# Fitting an antibody Fv to an Actinomycetota N-acetyltransferase

This site on an N-acetyltransferase from Actinomycetota posed a mixed chemical problem. Leucines and valines on its strands lay beside polar and acidic groups, and a short helix added small side chains and a glutamate. A binder had to cover the nonpolar surface without stranding those polar groups.

Target: MPIEVVDNAAESRFEILVDGKVAGFADYLLLPTKIVFTHTEVRSEYEGQGLASRLIKHALDVSRDTGLTVVPQCPYVTRLIERNPEYKDLLDASVTG

Starting Fv: VH: QVQLVQSGAEVKKPGASVKVSCKASGYTDTDSDDNWVRQAPGQGLEWMGEIYSDYRFTYYDEKFQGRVTMTRDTSISTAYMELSRLRSDDTAVYYCAREDKGGPEREEYWGQGTTVTVSS VL: DIQMTQSPSFLSASVGDRVTITCRASQSIYMKIAWYQQKPEKAPKRLIYKANNLQSGVPSRFSGSGSGTEFTLTISSLQPEDFATYYCQQQYMYPFTFGQGTKLEIK

In silico complex, binder last:
Amino acid sequence: MPIEVVDNAAESRFEILVDGKVAGFADYLLLPTKIVFTHTEVRSEYEGQGLASRLIKHALDVSRDTGLTVVPQCPYVTRLIERNPEYKDLLDASVTG
Amino acid sequence: QVQLVQSGAEVKKPGASVKVSCKASGYTDTDSDDNWVRQAPGQGLEWMGEIYSDYRFTYYDEKFQGRVTMTRDTSISTAYMELSRLRSDDTAVYYCAREDKGGPEREEYWGQGTTVTVSS
Amino acid sequence: DIQMTQSPSFLSASVGDRVTITCRASQSIYMKIAWYQQKPEKAPKRLIYKANNLQSGVPSRFSGSGSGTEFTLTISSLQPEDFATYYCQQQYMYPFTFGQGTKLEIK
């Protein structure tokens, strides 16, 4: 069954869909040049399938493609960037550490 | 019933600062967003900034260029907006507004407004 | 910043009329728009959020529609208590800008 990640702009979140059903999401706030990721969640019945990693990588790729820097206010996004150095160039100048 | 009660009117000279308070009564602490909006005499609404999700993130309109600070003291259910280096064109009614994200109806509450007059 | 342009700026109508106020965004805001009513010397009141969600306690004669860059607020049968100034506000991207307002006067 298909897995896809979509930007649900009306709800200000990226969603990962499994068989058309929302399995998880990443909430965001938009600034003119930045995106702030505030909360990431995957429903318990979908845990252990790497869905959160796939969701966040897609959200970061879209952020790069739209020219936005990233402000991680969510531990999962912070850790994913730490473990995937190709995304470090997205970190907004205000982010330290 | 939730009410937002703002501090009283202020008269200030140019260059001074003003700190407006906004106290929630009848409110239990829940996840909420605070917004500050002002309205100059005879003019429309101007958004100033937001405290998102109980101080997880705070954003100010760049028009206030480092002159505004918004804070919240959750122990007394009170939000504050401080505007420094006041100018005559800062004369306005200042409103606080709160959206209760924990409620099923997405209720939004407004304070009664605080008139700030800046005159030389 | 996203500019919100309302039209008309001033509107005069009779009780019972259908009234439409339009708001245009300078870029897509999807459905992230709110509509506010403000009566003289009072704080604003949110009527509609996310383009077409009627706030609890708001009369059903109020409705919102639109997506992308064009939005409307409709009052299906104008009542005397609807005399007010109406504002749209985009809630998609900081700063959350307001339109300049539409003053509605009842004949």

All structures and effects were computed by modelling and rating the interface, and none was measured. Binder residues carry HC (heavy chain) or LC (light chain), and unprefixed residues belong to the target. Numbering is sequential along each chain. Each trial was built on the reference, the best design so far.

## CDR-H2 and the light-chain loops

Trial 1 made HC Y52E/D54R and LC K32R. HC Y52 had packed against L29 and T38, HC D54 had no steady contact, and LC K32 had touched A10 and hydrogen-bonded to S12. With this variant, binding was expected to decrease sharply from the start. No reliable pose emerged to explain why, and the starting design remained the reference.

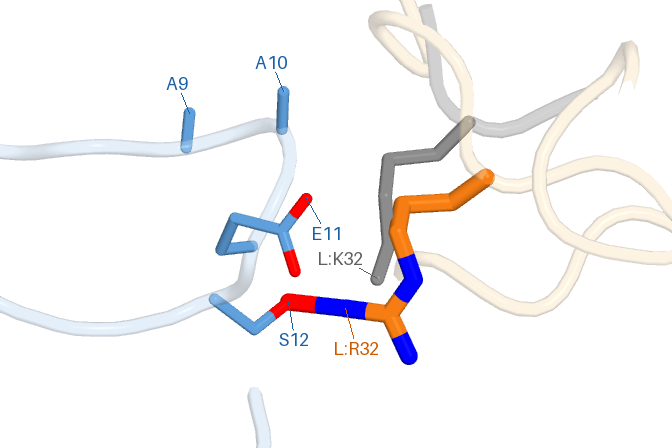
LC K32R beside target A9 to S12, with the old side chain gray, the new one orange and target residues blue. Dashes in these pictures mark polar contacts in a single prediction; some don't hold up in repeat predictions, and the text doesn't count them.

Trial 2 made LC Y30N/K32R/Y94L. LC Y30 had rested on A9, and LC K32 on A10 and S12. LC Y94 had covered L29 and L31, its backbone hydrogen-bonded to that of L30. Per the model, the edits probably enhanced recognition, and this became the reference. LC N30 and LC R32 each added a hydrogen bond to the A10 backbone, plausibly securing the helix, while LC L94 preserved the tyrosine's contacts. Elsewhere, HC Y55 gained Q73 and P75, and HC F57 traded L31 for Q73.

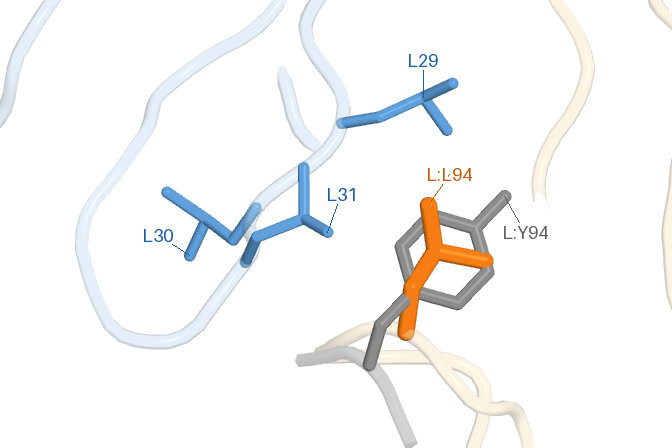
LC Y94L with target L29, L30 and L31.

## The CDR-H2 aromatics

Trial 3 made HC Y52V/F57Y and LC R32K. HC Y52 had touched L29, HC F57 had covered L29, V36 and Q73, and LC R32 had bonded to A10 and S12. Following these edits, the target was predicted to be bound about as well as by the reference, which was kept. HC V52 only grazed the strands, HC Y57 lost Q73, and LC K32 lost the backbone bond. The thinner contacts did not explain the level result.

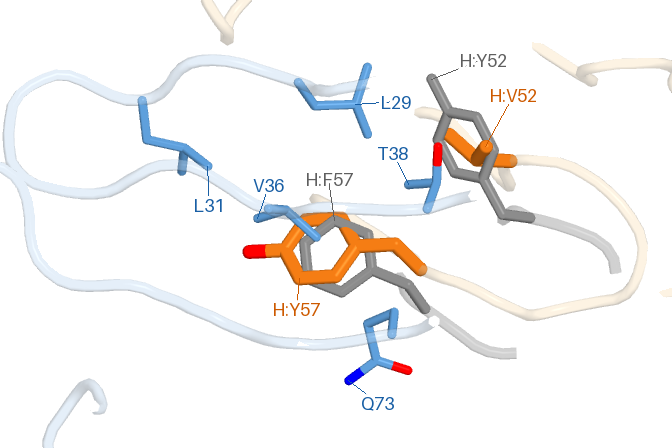
HC Y52V/F57Y with target L29, V36, T38 and Q73.

Trial 4 made HC Y55H and LC K50M/Y92I. HC Y55 had lain against T38 and Q73 to P75, LC K50 had formed a salt bridge with E11, and LC Y92 had touched L30. The computed binding call was a large loss, and the edits were dropped. The pose was uncertain, but methionine cannot form a salt bridge, which may have contributed.

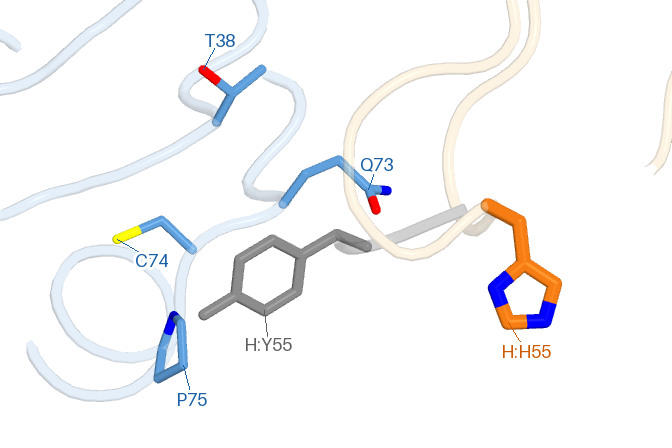
HC Y55H, laid onto the reference pose, with target T38, Q73, C74 and P75.

Trial 5 made HC Y55S/F57Y and LC N30H. Both old rings had reached Q73, and LC N30 had touched A9 and bonded to A10. The predicted effect on affinity was detrimental, so the reference stood. HC Y57 kept its partners, but HC S55 gave up C74 and P75, and LC H30 lost the hydrogen bond. Either loss could have mattered.

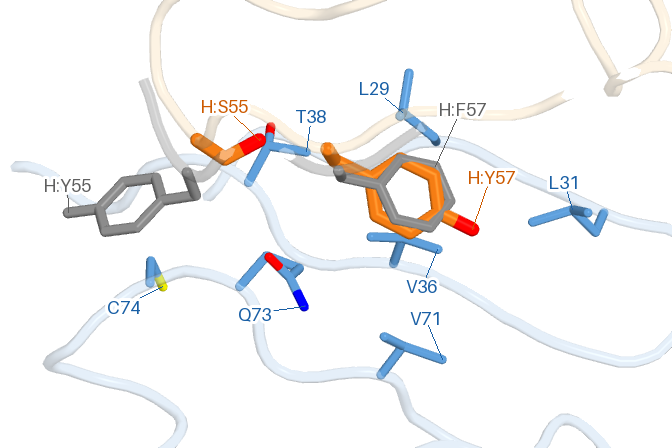
HC Y55S/F57Y with target L29, V36, T38, Q73 and C74.

Trial 6 made HC Y52E/D54R/Y55S. HC Y52 had touched L29, HC D54 had grazed H39, and HC Y55 had covered T38 and Q73 to P75. Once these were combined, binding was expected to increase greatly, and the variant became the reference. HC E52 lay against L29 and T38, HC R54 against H39, and HC S55 against T38 and Q73. Each edit had appeared in a losing trial, so context seemed important. Perhaps the small serine left room for the charged pair to settle.

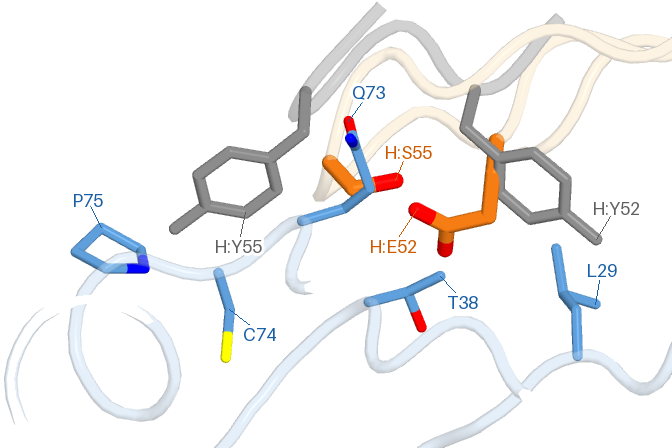
HC Y52E/Y55S with target L29, T38 and Q73 to P75.

## CDR-L1 and the interface rim

Trial 7 made HC S55Y and LC N30Y/R32K. HC S55 had touched T38 and Q73, LC N30 had touched A9, and LC R32 had bonded to A10 and S12. Per the model, these reversions probably impaired recognition severely, and they were discarded. No dependable pose resulted. As in trial 1, HC E52 and HC R54 coexisted with HC Y55 and LC Y30, suggesting that one or both tyrosines suited the pair poorly.

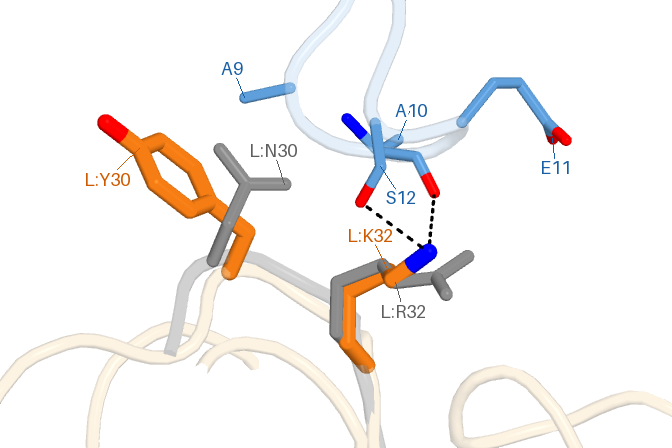
LC N30Y/R32K with target A9 to S12.

Trial 8 made HC D34I/E99D and LC M31I. Only LC M31 had steadily touched the target, at A10. Following these edits, the target was predicted to be bound better, and this became the reference. LC I31 still touched A10, the HC positions remained out of steady contact, and HC R106 lost a salt bridge to E11. The contacts did not explain the gain, though altered loop support was possible.

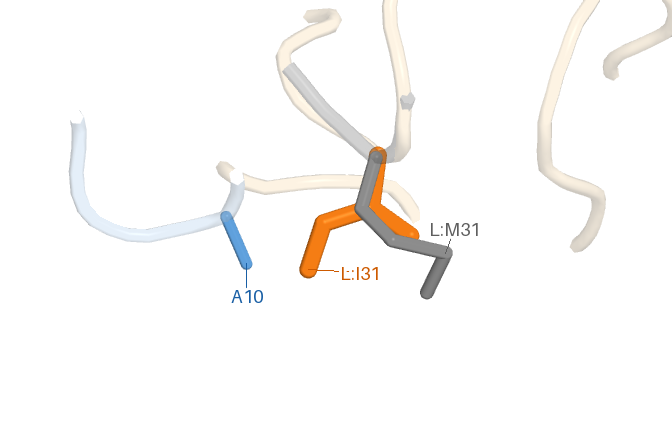
LC M31I with target A10.

Trial 9 made HC G103S and LC I33L/F96R. LC F96 had brushed L29, and the other two had no steady contact. The modelled binding call was essentially no change, and the reference stayed. LC R96 also just brushed L29 and the others gained nothing, consistent with tolerant positions outside the main interface.

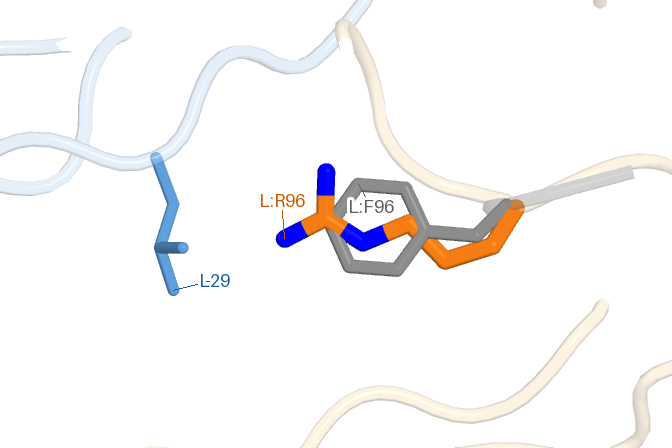
LC F96R with target L29.

## The nonpolar patch at L29 and V36

Trial 10 made HC F57A and LC I31Y/F96Y. HC F57 had covered L29, V36 and Q73, LC I31 had touched A10, and LC F96 had grazed L29. The predicted effect on affinity was strongly detrimental, and the edits were dropped. The model could not place the binder confidently. Removing the ring from the nonpolar patch was a plausible cause, as was added bulk beside A10.

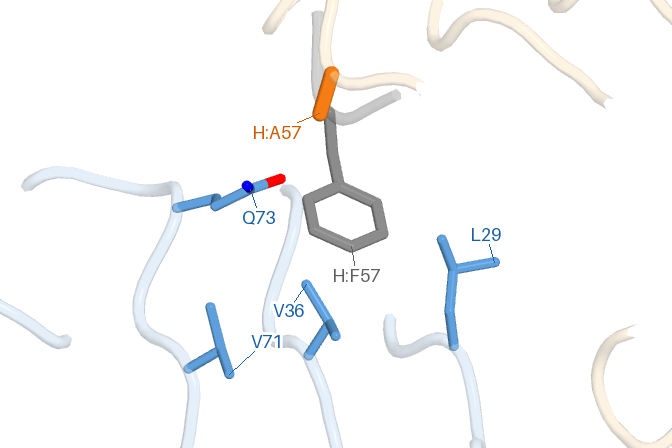
HC F57A with target L29, V36, V71 and Q73.

Trial 11 made HC F57L and LC R32I/F96K, replacing the ring on that patch, the arginine bonded to A10 and S12, and the ring grazing L29. For this variant, binding was expected to decrease greatly, so the reference held. HC L57 kept only Q73, LC I32 touched A9 and A10 without hydrogen bonds, and LC K96 had no steady contact. Lost packing and lost helix bonds probably outweighed the new contacts of HC Y59 with L29 and LC K50 with A10.

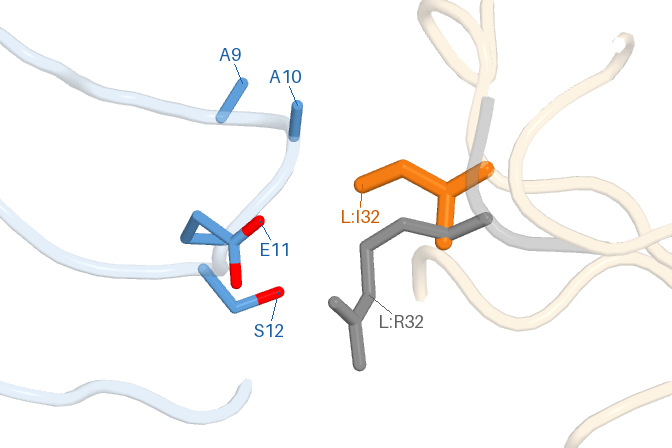
LC R32I with target A9 to S12.

## The polar surfaces around E41, E11 and T38

Trial 12 made HC R54Y and LC R32F/L94I. In the reference, HC R54 had hydrogen-bonded to H39 and formed a salt bridge with E41, LC R32 had held the helix, and LC L94 had lain along L29 to L31. Per the model, recognition probably suffered badly, and the edits were discarded. No trustworthy pose emerged, but neither ring could supply arginine's charge or its array of hydrogen-bond donors, a likely cost.

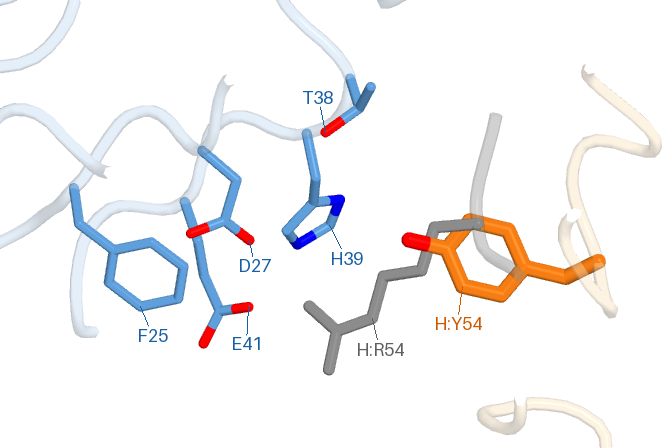
HC R54Y, laid onto the reference pose, with target F25, D27, T38, H39 and E41.

Trial 13 made HC E52M and LC K50G/Y92A. HC E52 had touched L29 and T38, LC K50 had paired with E11, and LC Y92 had covered L30. Following these edits, the target was predicted to be bound far worse than by the reference, which stayed. HC M52 kept only T38, the shortened LC residues scarcely reached the target, and HC R54 lost its bonds to H39 and E41. HC R106 picked up E11, apparently too little to compensate.

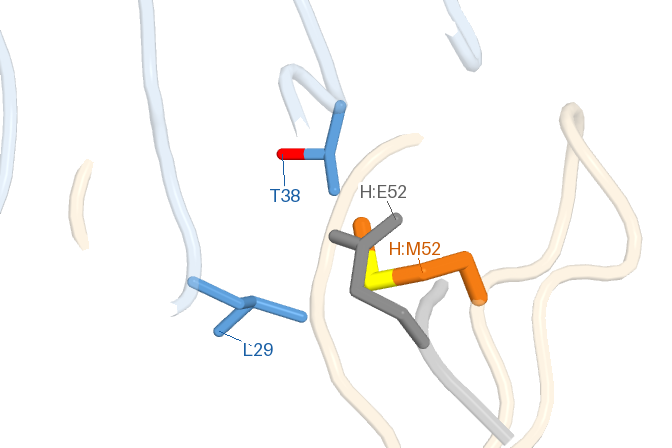
HC E52M with target L29 and T38.

Trial 14 made HC S32D/E52Y and LC N30Q. HC S32 had no steady contact, HC E52 had touched L29 and T38, and LC N30 had touched A9 and A10. The computed binding call was a loss, leaving the reference unchanged. Neither new HC residue held a steady contact, and LC Q30 kept only A9. Tyrosine had packed at HC 52 originally, so the remodelled loop may no longer have suited it.

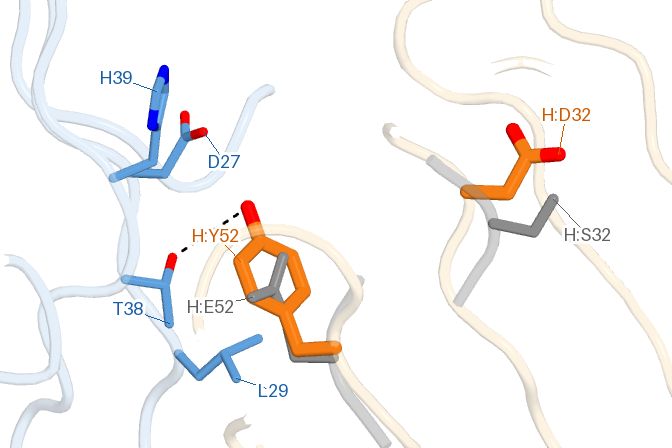
HC S32D/E52Y with target D27, L29, T38 and H39.

Trial 15 made HC S55D/F57Y and LC R32K. HC S55 had touched T38 and Q73, HC F57 had covered L29, V36 and Q73, and LC R32 had bonded to A10 and S12. The predicted effect on affinity was detrimental, and the edits were dropped. HC D55 lost steady contact, HC Y57 lost Q73, and LC K32 lost the backbone bond. HC R56 reached T38, but HC R54 lost its bridge to E41, perhaps drawn away by the neighbouring aspartate.

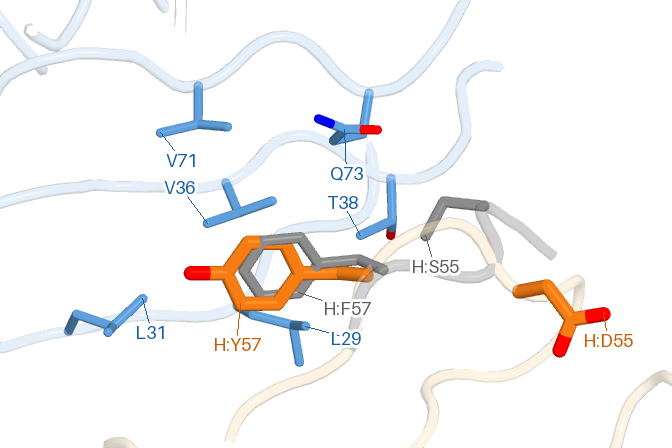
HC S55D/F57Y with target L29, V36, T38 and Q73.

## The whole interface

The best design came from trial 8 and was predicted to bind far better than the start. It carried HC D34I/Y52E/D54R/Y55S/E99D and LC Y30N/M31I/K32R/Y94L.

Final Fv: VH: QVQLVQSGAEVKKPGASVKVSCKASGYTDTDSDINWVRQAPGQGLEWMGEIESRSRFTYYDEKFQGRVTMTRDTSISTAYMELSRLRSDDTAVYYCARDDKGGPEREEYWGQGTTVTVSS VL: DIQMTQSPSFLSASVGDRVTITCRASQSINIRIAWYQQKPEKAPKRLIYKANNLQSGVPSRFSGSGSGTEFTLTISSLQPEDFATYYCQQQYMLPFTFGQGTKLEIK

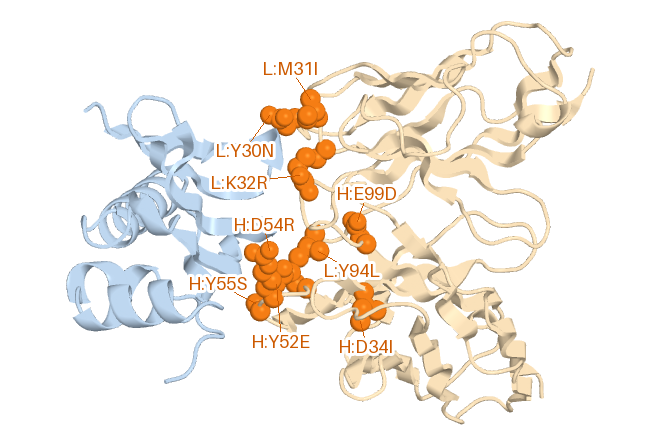
The final complex, with the target pale blue, the binder pale orange and side chains that differ from the start as orange spheres.

Because edits came in groups, preferences at single positions are inferences. On the strands, the predictions favored HC E52 against L29 and T38, a long, positive HC R54 reaching H39 and E41, and a small, neutral HC S55, taken as a set. They also favored an aromatic HC F57 over L29 and V36. HC Y59, LC Y92, LC M93 and LC L94 supplied nonpolar cover for L29 to P32, with the LC L94 backbone bonded to L30.

At the helix, the predictions favored a compact LC N30, an aliphatic LC I31, an LC R32 donating hydrogen bonds to A10 and S12, and a positive LC K50 facing E11. They disfavored variants that removed the HC 57 ring, replaced these positive side chains with nonpolar ones, or put tyrosine or aspartate at HC 55 beside the charged pair.